# Editing a minibinder against a bacterial reductase domain

The target is the FAD-binding PCMH-type domain of UDP-N-acetylenolpyruvoylglucosamine reductase from Corynebacterium jeikeium, an enzyme of cell wall synthesis.

Target sequence: IGAAPAGVVECSSAEAVAQVVSFLDAHTQPLLIVGGGSNLVVGEGDEVSQLVVVLMSAGGGEGGVDKKGAAEKSAEGDVMIDRETGVVRAFAGVEWDQLVAATVEAGLGGLECLSGIPGSVGATPVQNVGAYGAEVAQVLRRVQLYDRTRGELEWVDPSALDLGYRYSNLKFTSRAVVTAVEFQLTTD

The starting binder, 65 residues long: MSSSEIKIKMSEKLMKKILQKAIEEGNVEKLLEAAMFFMAYWPNASEEFKKEMTEAVKEFEKKNR

The two are predicted to dock like this:
């Protein structure tokens, strides 16, 4: 990457994303949303240097915080698993493979064929991630979006995303930001 | 919102630009919002910058009340 962005803001919750993006939009500051620690920043020289990157990440330790106990680094608030219903909800900044592992440990079926795919939870509905004949669309229950036009967080049904092979209507646009994803997995 | 959920790594030059734009627009609410946001979420701001920002907001408020 040839040019550095003007700034980076790390957000570890949907509310943090909404607050930061609404602030940057209110002040007409150009921004680029990046999830899960992706370092792909695309730009042409000066244009990249004018962007603020909004980075969604779960429990990042790079803020200079010394670690004392493993419990203090938990991403537990970032993932909710209901073993009785099979409903799983995760912040968009959670690493995908970490989520898959957690659902397998919980005895829930539906994501195991998607193990090992790099990236964040938030990227999966954007591209309708798939492998081995399975796609996220098959188990997607709801997606939480921050709508930059309305300035509000809302949960939407997957039918609103026009999901297809490696596609959603969120791909190639920055008007809506995925902040959380909810799955319906099998309990057997 | 705790400081651990929002971490800002922006240059002082960019932050001054945002503040200055609000001043040029005569928009006290935008200026206060930006100053408070940077003070709350930018733990690595220099003490000199923090003092300058606070003074600029106070002077701007006095002149535009």
């Amino acid at each position: 990457i040839g040019a550095a962005p003007a700034g980076v803001v790390e957000c570890s919750s949907a509310e943090a994303v909404a607050q930061v993006v609404s602030f940057l939009d209110a002040h007409t500051q150009p921004l680029l949303i990046v999830g899960g620690g992706s370092n792909l920043v695309v730009g042409e020289g000066d244009e990249v240097s004018q962007l603020v990157v909004v980075l969604m990440s779960a429990g990042g330790g790079e803020g200079g915080v010394d670690k004392k106990g493993a419990a203090e680094k938990s991403a537990e608030g970032d993932v909710m698993i209901d073993r009785e219903t099979g409903v799983v909800r995760a912040f968009a900044g959670v690493e995908w493979d970490q989520l898959v592992a957690a659902t397998v440990e919980a005895g829930l079926g539906g994501l195991e064929c998607l193990s090992g795919i790099p990236g964040s939870v938030g990227a999966t509905p954007v591209q309708n991630v798939g492998a081995y004949g399975a796609e996220v669309a098959q188990v997607l229950r709801r997606v939480q979006l921050y709508d930059r036009t309305r300035g509000e967080l809302e949960w939407v049904d997957p039918s609103a995303l026009d999901l297809g092979y490696r596609y959603s209507n969120l791909k190639f646009t920055s008007r809506a930001v995925v902040t959380a994803v909810e799955f319906q997995l099998t309990t057997d | 919102m705790s400081s651990s959920e929002i971490k800002i790594k922006m240059s002082e030059k960019l932050m001054k630009k945002i503040l200055q734009k609000a001043i040029e627009e005569g928009n006290v609410e935008k200026l206060l919002e930006a100053a408070m946001f940077f003070m709350a979420y930018w733990p690595n701001a220099s003490e000199e910058f923090k003092k300058e920002m606070t003074e600029a907001v106070k002077e701007f408020e006095k002149k535009n009340r």

The site combines a target strand (G7 to C11) with a helix face bearing A16, Q19, V20, F23 and H27. The binder pairs its strand with the first and lays its second helix against the other.

All structures and binding outcomes here are predictions, with no experiments behind them. Each design edits the template, the best binder so far.

## E5S/I6V/I8R

Q: Does E5S/I6V/I8R improve predicted binding?

A: No, it is a regression, and the template stays. In the template, binder E5 hydrogen-bonds to target S12 and S13, I6 rests on target A16 and V20, and I8 on target V9. The variant has no reliable modelled placement. Putting charged arginine against a valine may hurt, but the edits cannot be separated.

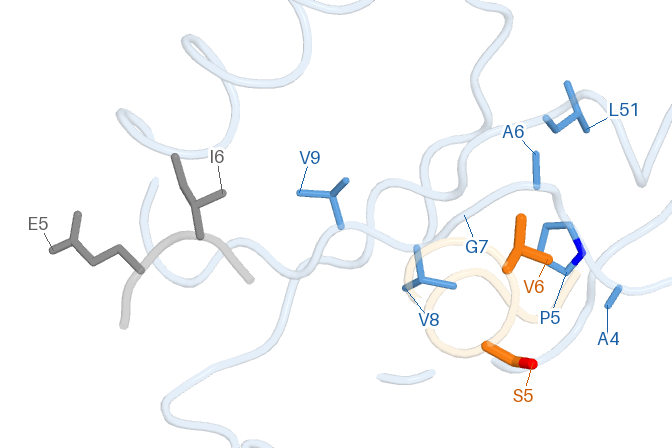
I6V and E5S, overlaid on the earlier pose near target A6, G7, V8 and V9, with old side chains gray, new ones orange and target residues blue. These views use one predicted model apiece and draw its polar contacts as dashes; a bond that most other predictions lack is treated as absent in the text.

## M1N/S2L/K9Y

Q: Should M1N/S2L/K9Y be considered a gain-of-binding variant?

A: Yes, it gains predicted binding and becomes the template. Binder position 1 lets go of target E15 and A16, while L2, unlike the serine, covers both and reaches Q19. Binder Y9 keeps the backbone hydrogen bond to target V8 and trades lysine's salt bridge with target E10 for packing against V8. The added nonpolar contact plausibly outweighs the lost charge pair.

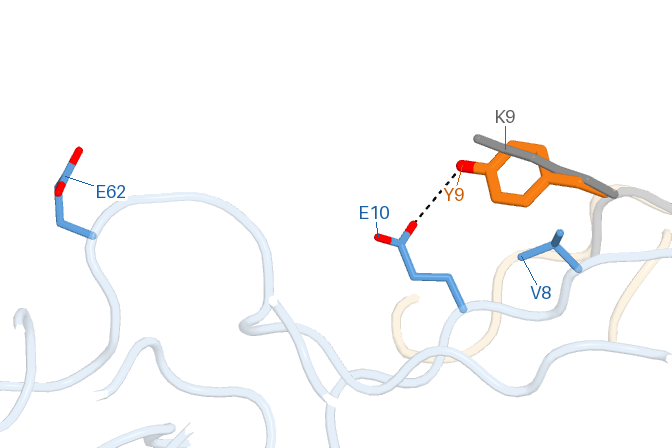
K9Y with target V8, E10 and E62.

## W42A

Q: With W42A in the binder, would the complex be more or less stable?

A: More stable, by prediction, so the edit is kept. Neither tryptophan nor alanine in this binder loop holds a lasting contact with the target, so contacts do not explain the gain.

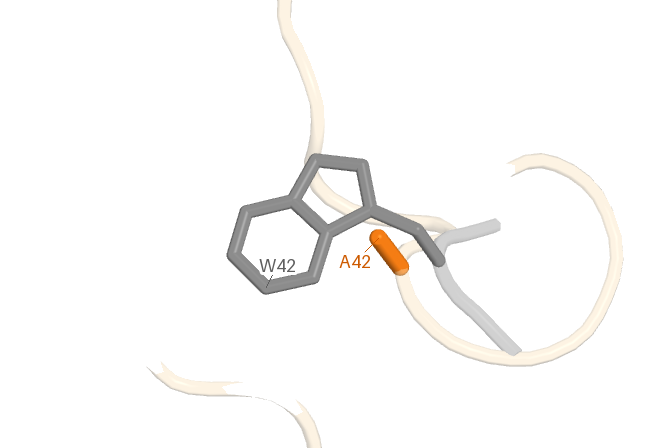
W42A, with no target residue near enough to draw.

## I8V/L32R

Q: Is I8V/L32R better, worse or the same as the template for binding?

A: Better in the model, and both edits carry forward. Binder V8 sits against target V9 as isoleucine did, and valine's branched side chain suits a strand. Binder position 32, in the second helix, stays off the target. The contacts do not reveal which edit helps.

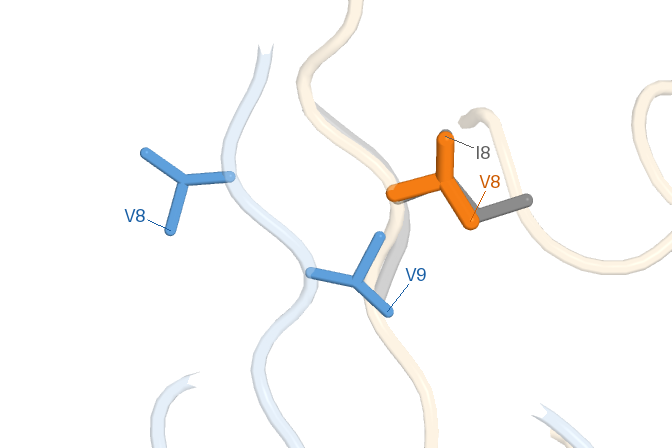
I8V with target V8 and V9.

## E55K

Q: Does E55K represent an improvement in predicted binding?

A: No; it is neither better nor worse, and is not kept. The charge reversal falls in the binder's third helix, where neither side chain engages the target.

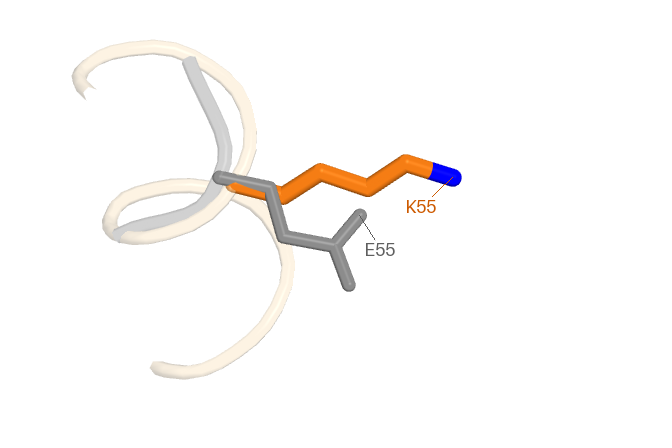
E55K, with no target residue close enough to show.

## L14M

Q: Is L14M expected to gain binding?

A: No, it is neutral, and the template stands. In the binder's first helix, methionine keeps leucine's contact with target A6 and also reaches target Q29. An extra contact need not bring a gain.

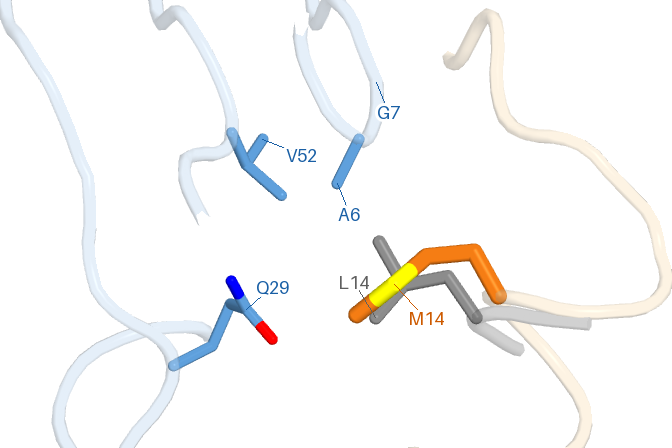
L14M with target A6, G7, Q29 and V52.

## E5I/I18M/F37Y

Q: Would E5I/I18M/F37Y make the modelled complex more or less stable?

A: Much less stable, so it is dropped. Binder I5 keeps the backbone bond to target S12 and leans on S12, S13 and A16, but loses glutamate's hydrogen bond to S13. Binder M18 adds target F23 to its H27 contact. Binder Y37 keeps target F23 but loses V20, perhaps because a hydroxyl suits that nonpolar patch poorly. Binder L2 and I6 also slip off target E15 and Q19, respectively. No single edit can be blamed.

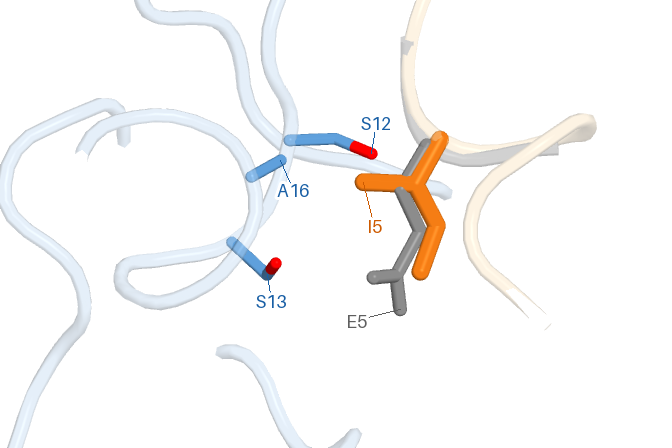
E5I with target S12, S13 and A16.

## L2Y/V8T

Q: Does L2Y/V8T bind better, worse or the same as the template?

A: Worse, as computed, and neither edit is kept. Binder Y2 retains target E15 and Q19 but loses leucine's contact with A16. Binder T8 still meets target V9, with a hydroxyl replacing a methyl. Either edit could weaken nonpolar packing.

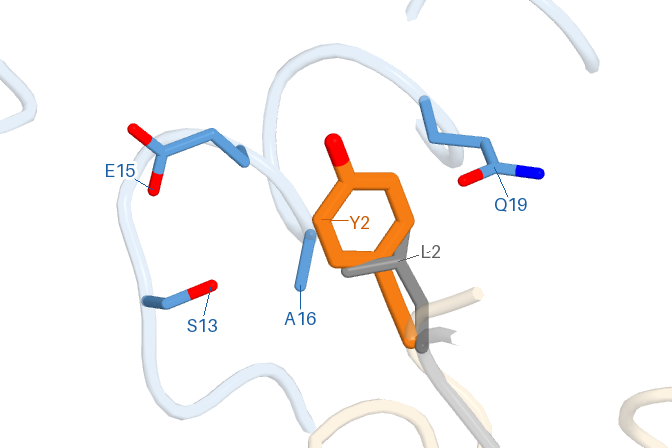
L2Y with target S13, E15, A16 and Q19.

## E52D/V57T

Q: Is E52D/V57T an improvement in binding?

A: No; predicted binding is about level, and the template stays. Both positions lie in the binder's third helix, without steady target contact before or after.

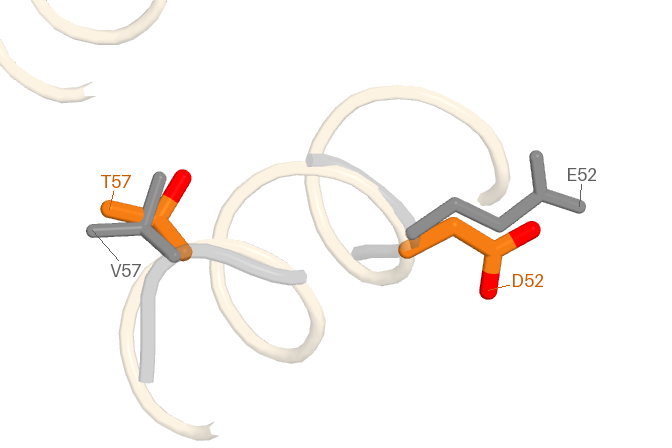
E52D and V57T, with no target residue within drawing range.

## S11Y

Q: Should S11Y count as a gain-of-binding variant?

A: No, it loses predicted binding and is set aside. Serine in this binder loop grazes target A6, whereas tyrosine finds no steady partner. Binder M10 shifts from target V52 to P5, binder L14 shifts from target A6 to Q29, and binder Y9 gains a hydrogen bond to target E10. The bulky ring seems to unsettle its neighbors.

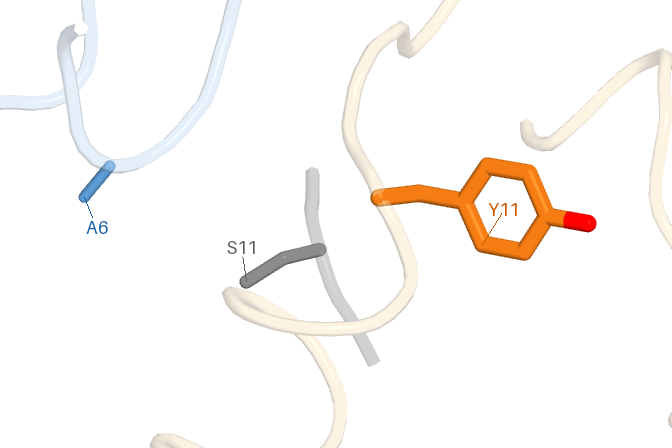
S11Y with target A6.

## Y9R/F38L

Q: If Y9R/F38L went into the binder, would the complex be more or less stable?

A: Far less stable in the prediction, so the template holds. Binder R9 keeps the backbone bond to target V8 but forms no salt bridge with E10. Binder L38 loses phenylalanine's contact with target F23, and binder E33 comes off that ring too. Lost aromatic packing is a likely cause, though Y9R may contribute.

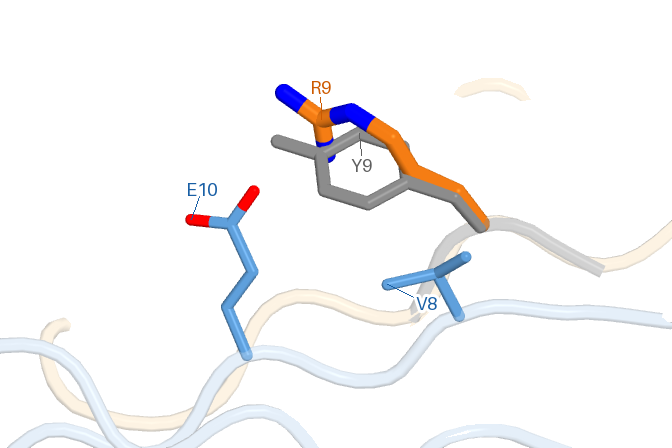
Y9R with target V8 and E10.

## K21A

Q: Is K21A better, worse or the same for predicted binding?

A: About the same, and it is not adopted. Lysine in the binder's first helix only brushes target H27 and T28, and alanine gives up that apparently dispensable contact.

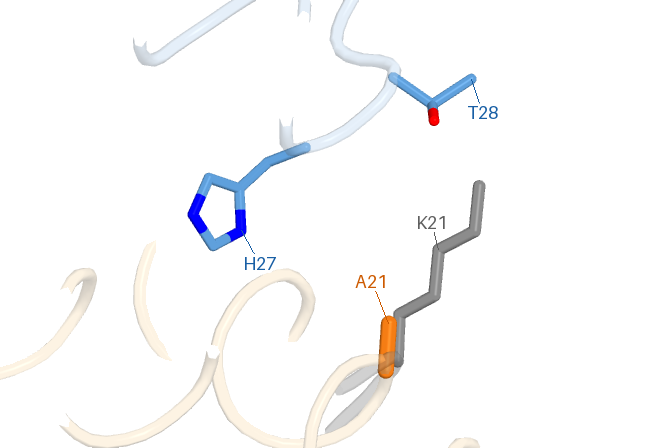
K21A with target H27 and T28.

## L2H/F37L

Q: Does L2H/F37L improve binding to the target?

A: No, it is a large predicted regression and is discarded. In the template, binder L2 covers target E15, A16 and Q19, and binder F37 spans target V20 and F23. The variant cannot be placed with confidence. Histidine is more polar and leucine lacks the ring, so both patches may suffer.

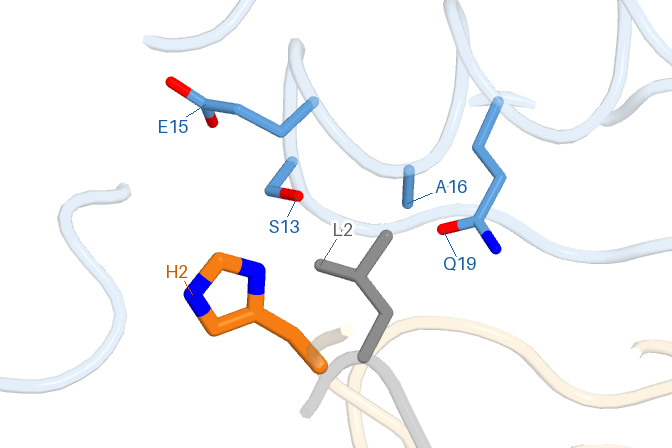
L2H with target S13, E15, A16 and Q19.

## L14M/P43I/F60L

Q: Can L14M/P43I/F60L be considered a gain-of-binding variant?

A: Yes, it gains computed binding and becomes the template. Binder M14 again adds target Q29 to A6. Binder positions 43, in a loop, and 60, in the third helix, remain off the target. Since L14M alone is neutral, the gain presumably involves one or both other edits, in a way contacts do not explain.

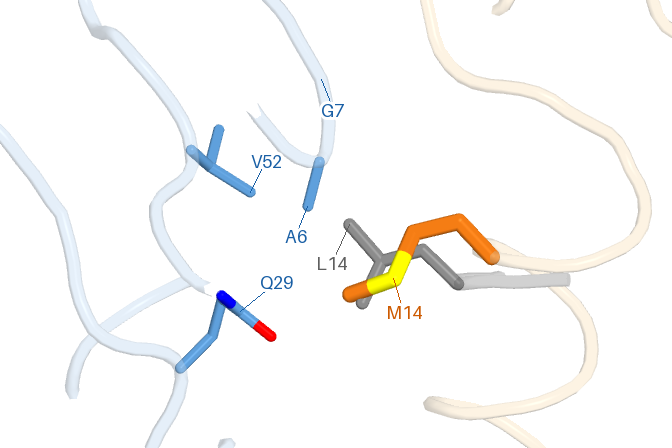
L14M with target A6, G7, Q29 and V52.

## F38A

Q: Would F38A leave the complex more or less stable?

A: Much less stable, by prediction, and the template stays. Binder F38 lies against target F23, and with alanine no dependable arrangement emerges. This lone edit suggests that the ring is an anchor, consistent with the contact lost by leucine.

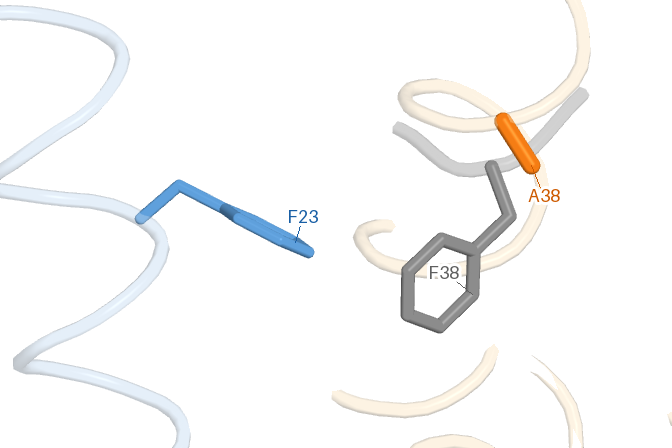
F38A with target F23.

## What the target wants

The best design carries M1N/S2L/I8V/K9Y/L14M/L32R/W42A/P43I/F60L. It has a confidently modelled interface and is predicted to bind far better than the start.

Its sequence: NLSSEIKVYMSEKMMKKILQKAIEEGNVEKLREAAMFFMAYAINASEEFKKEMTEAVKELEKKNR

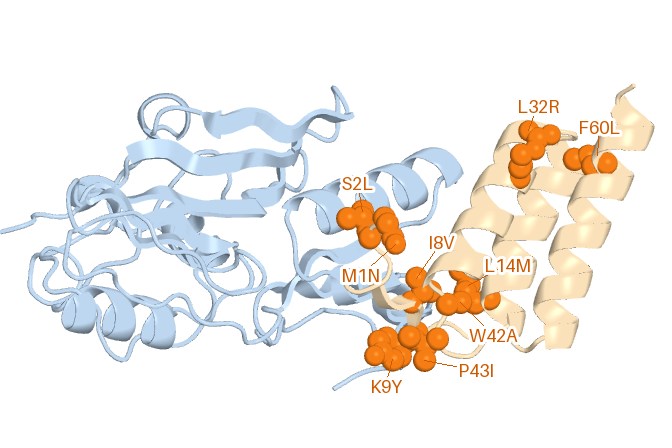
The final complex, with the target pale blue, the binder pale orange and side chains changed from the start as orange spheres.

The predictions favor aromatic packing around target F23, most clearly from binder F38, with F37 also reaching target V20. Binder E33 and Y41 flank this patch, hydrogen-bonding to target H27 and Q19.

They also favor a binder strand paired with the target backbone through positions 5, 7 and 9, with nonpolar I6 against target A16 and V20, and V8 against target V9. Leucine at binder position 2 and tyrosine at 9 suit the site, though they arrive together, and serine fares better than tyrosine at 11.

Avoid shrinking binder F38. On the weaker evidence of combined edits, also avoid replacing F37 or putting polar side chains at 2 and 8. Some predicted gains arise away from the interface, so contacts alone are an incomplete guide.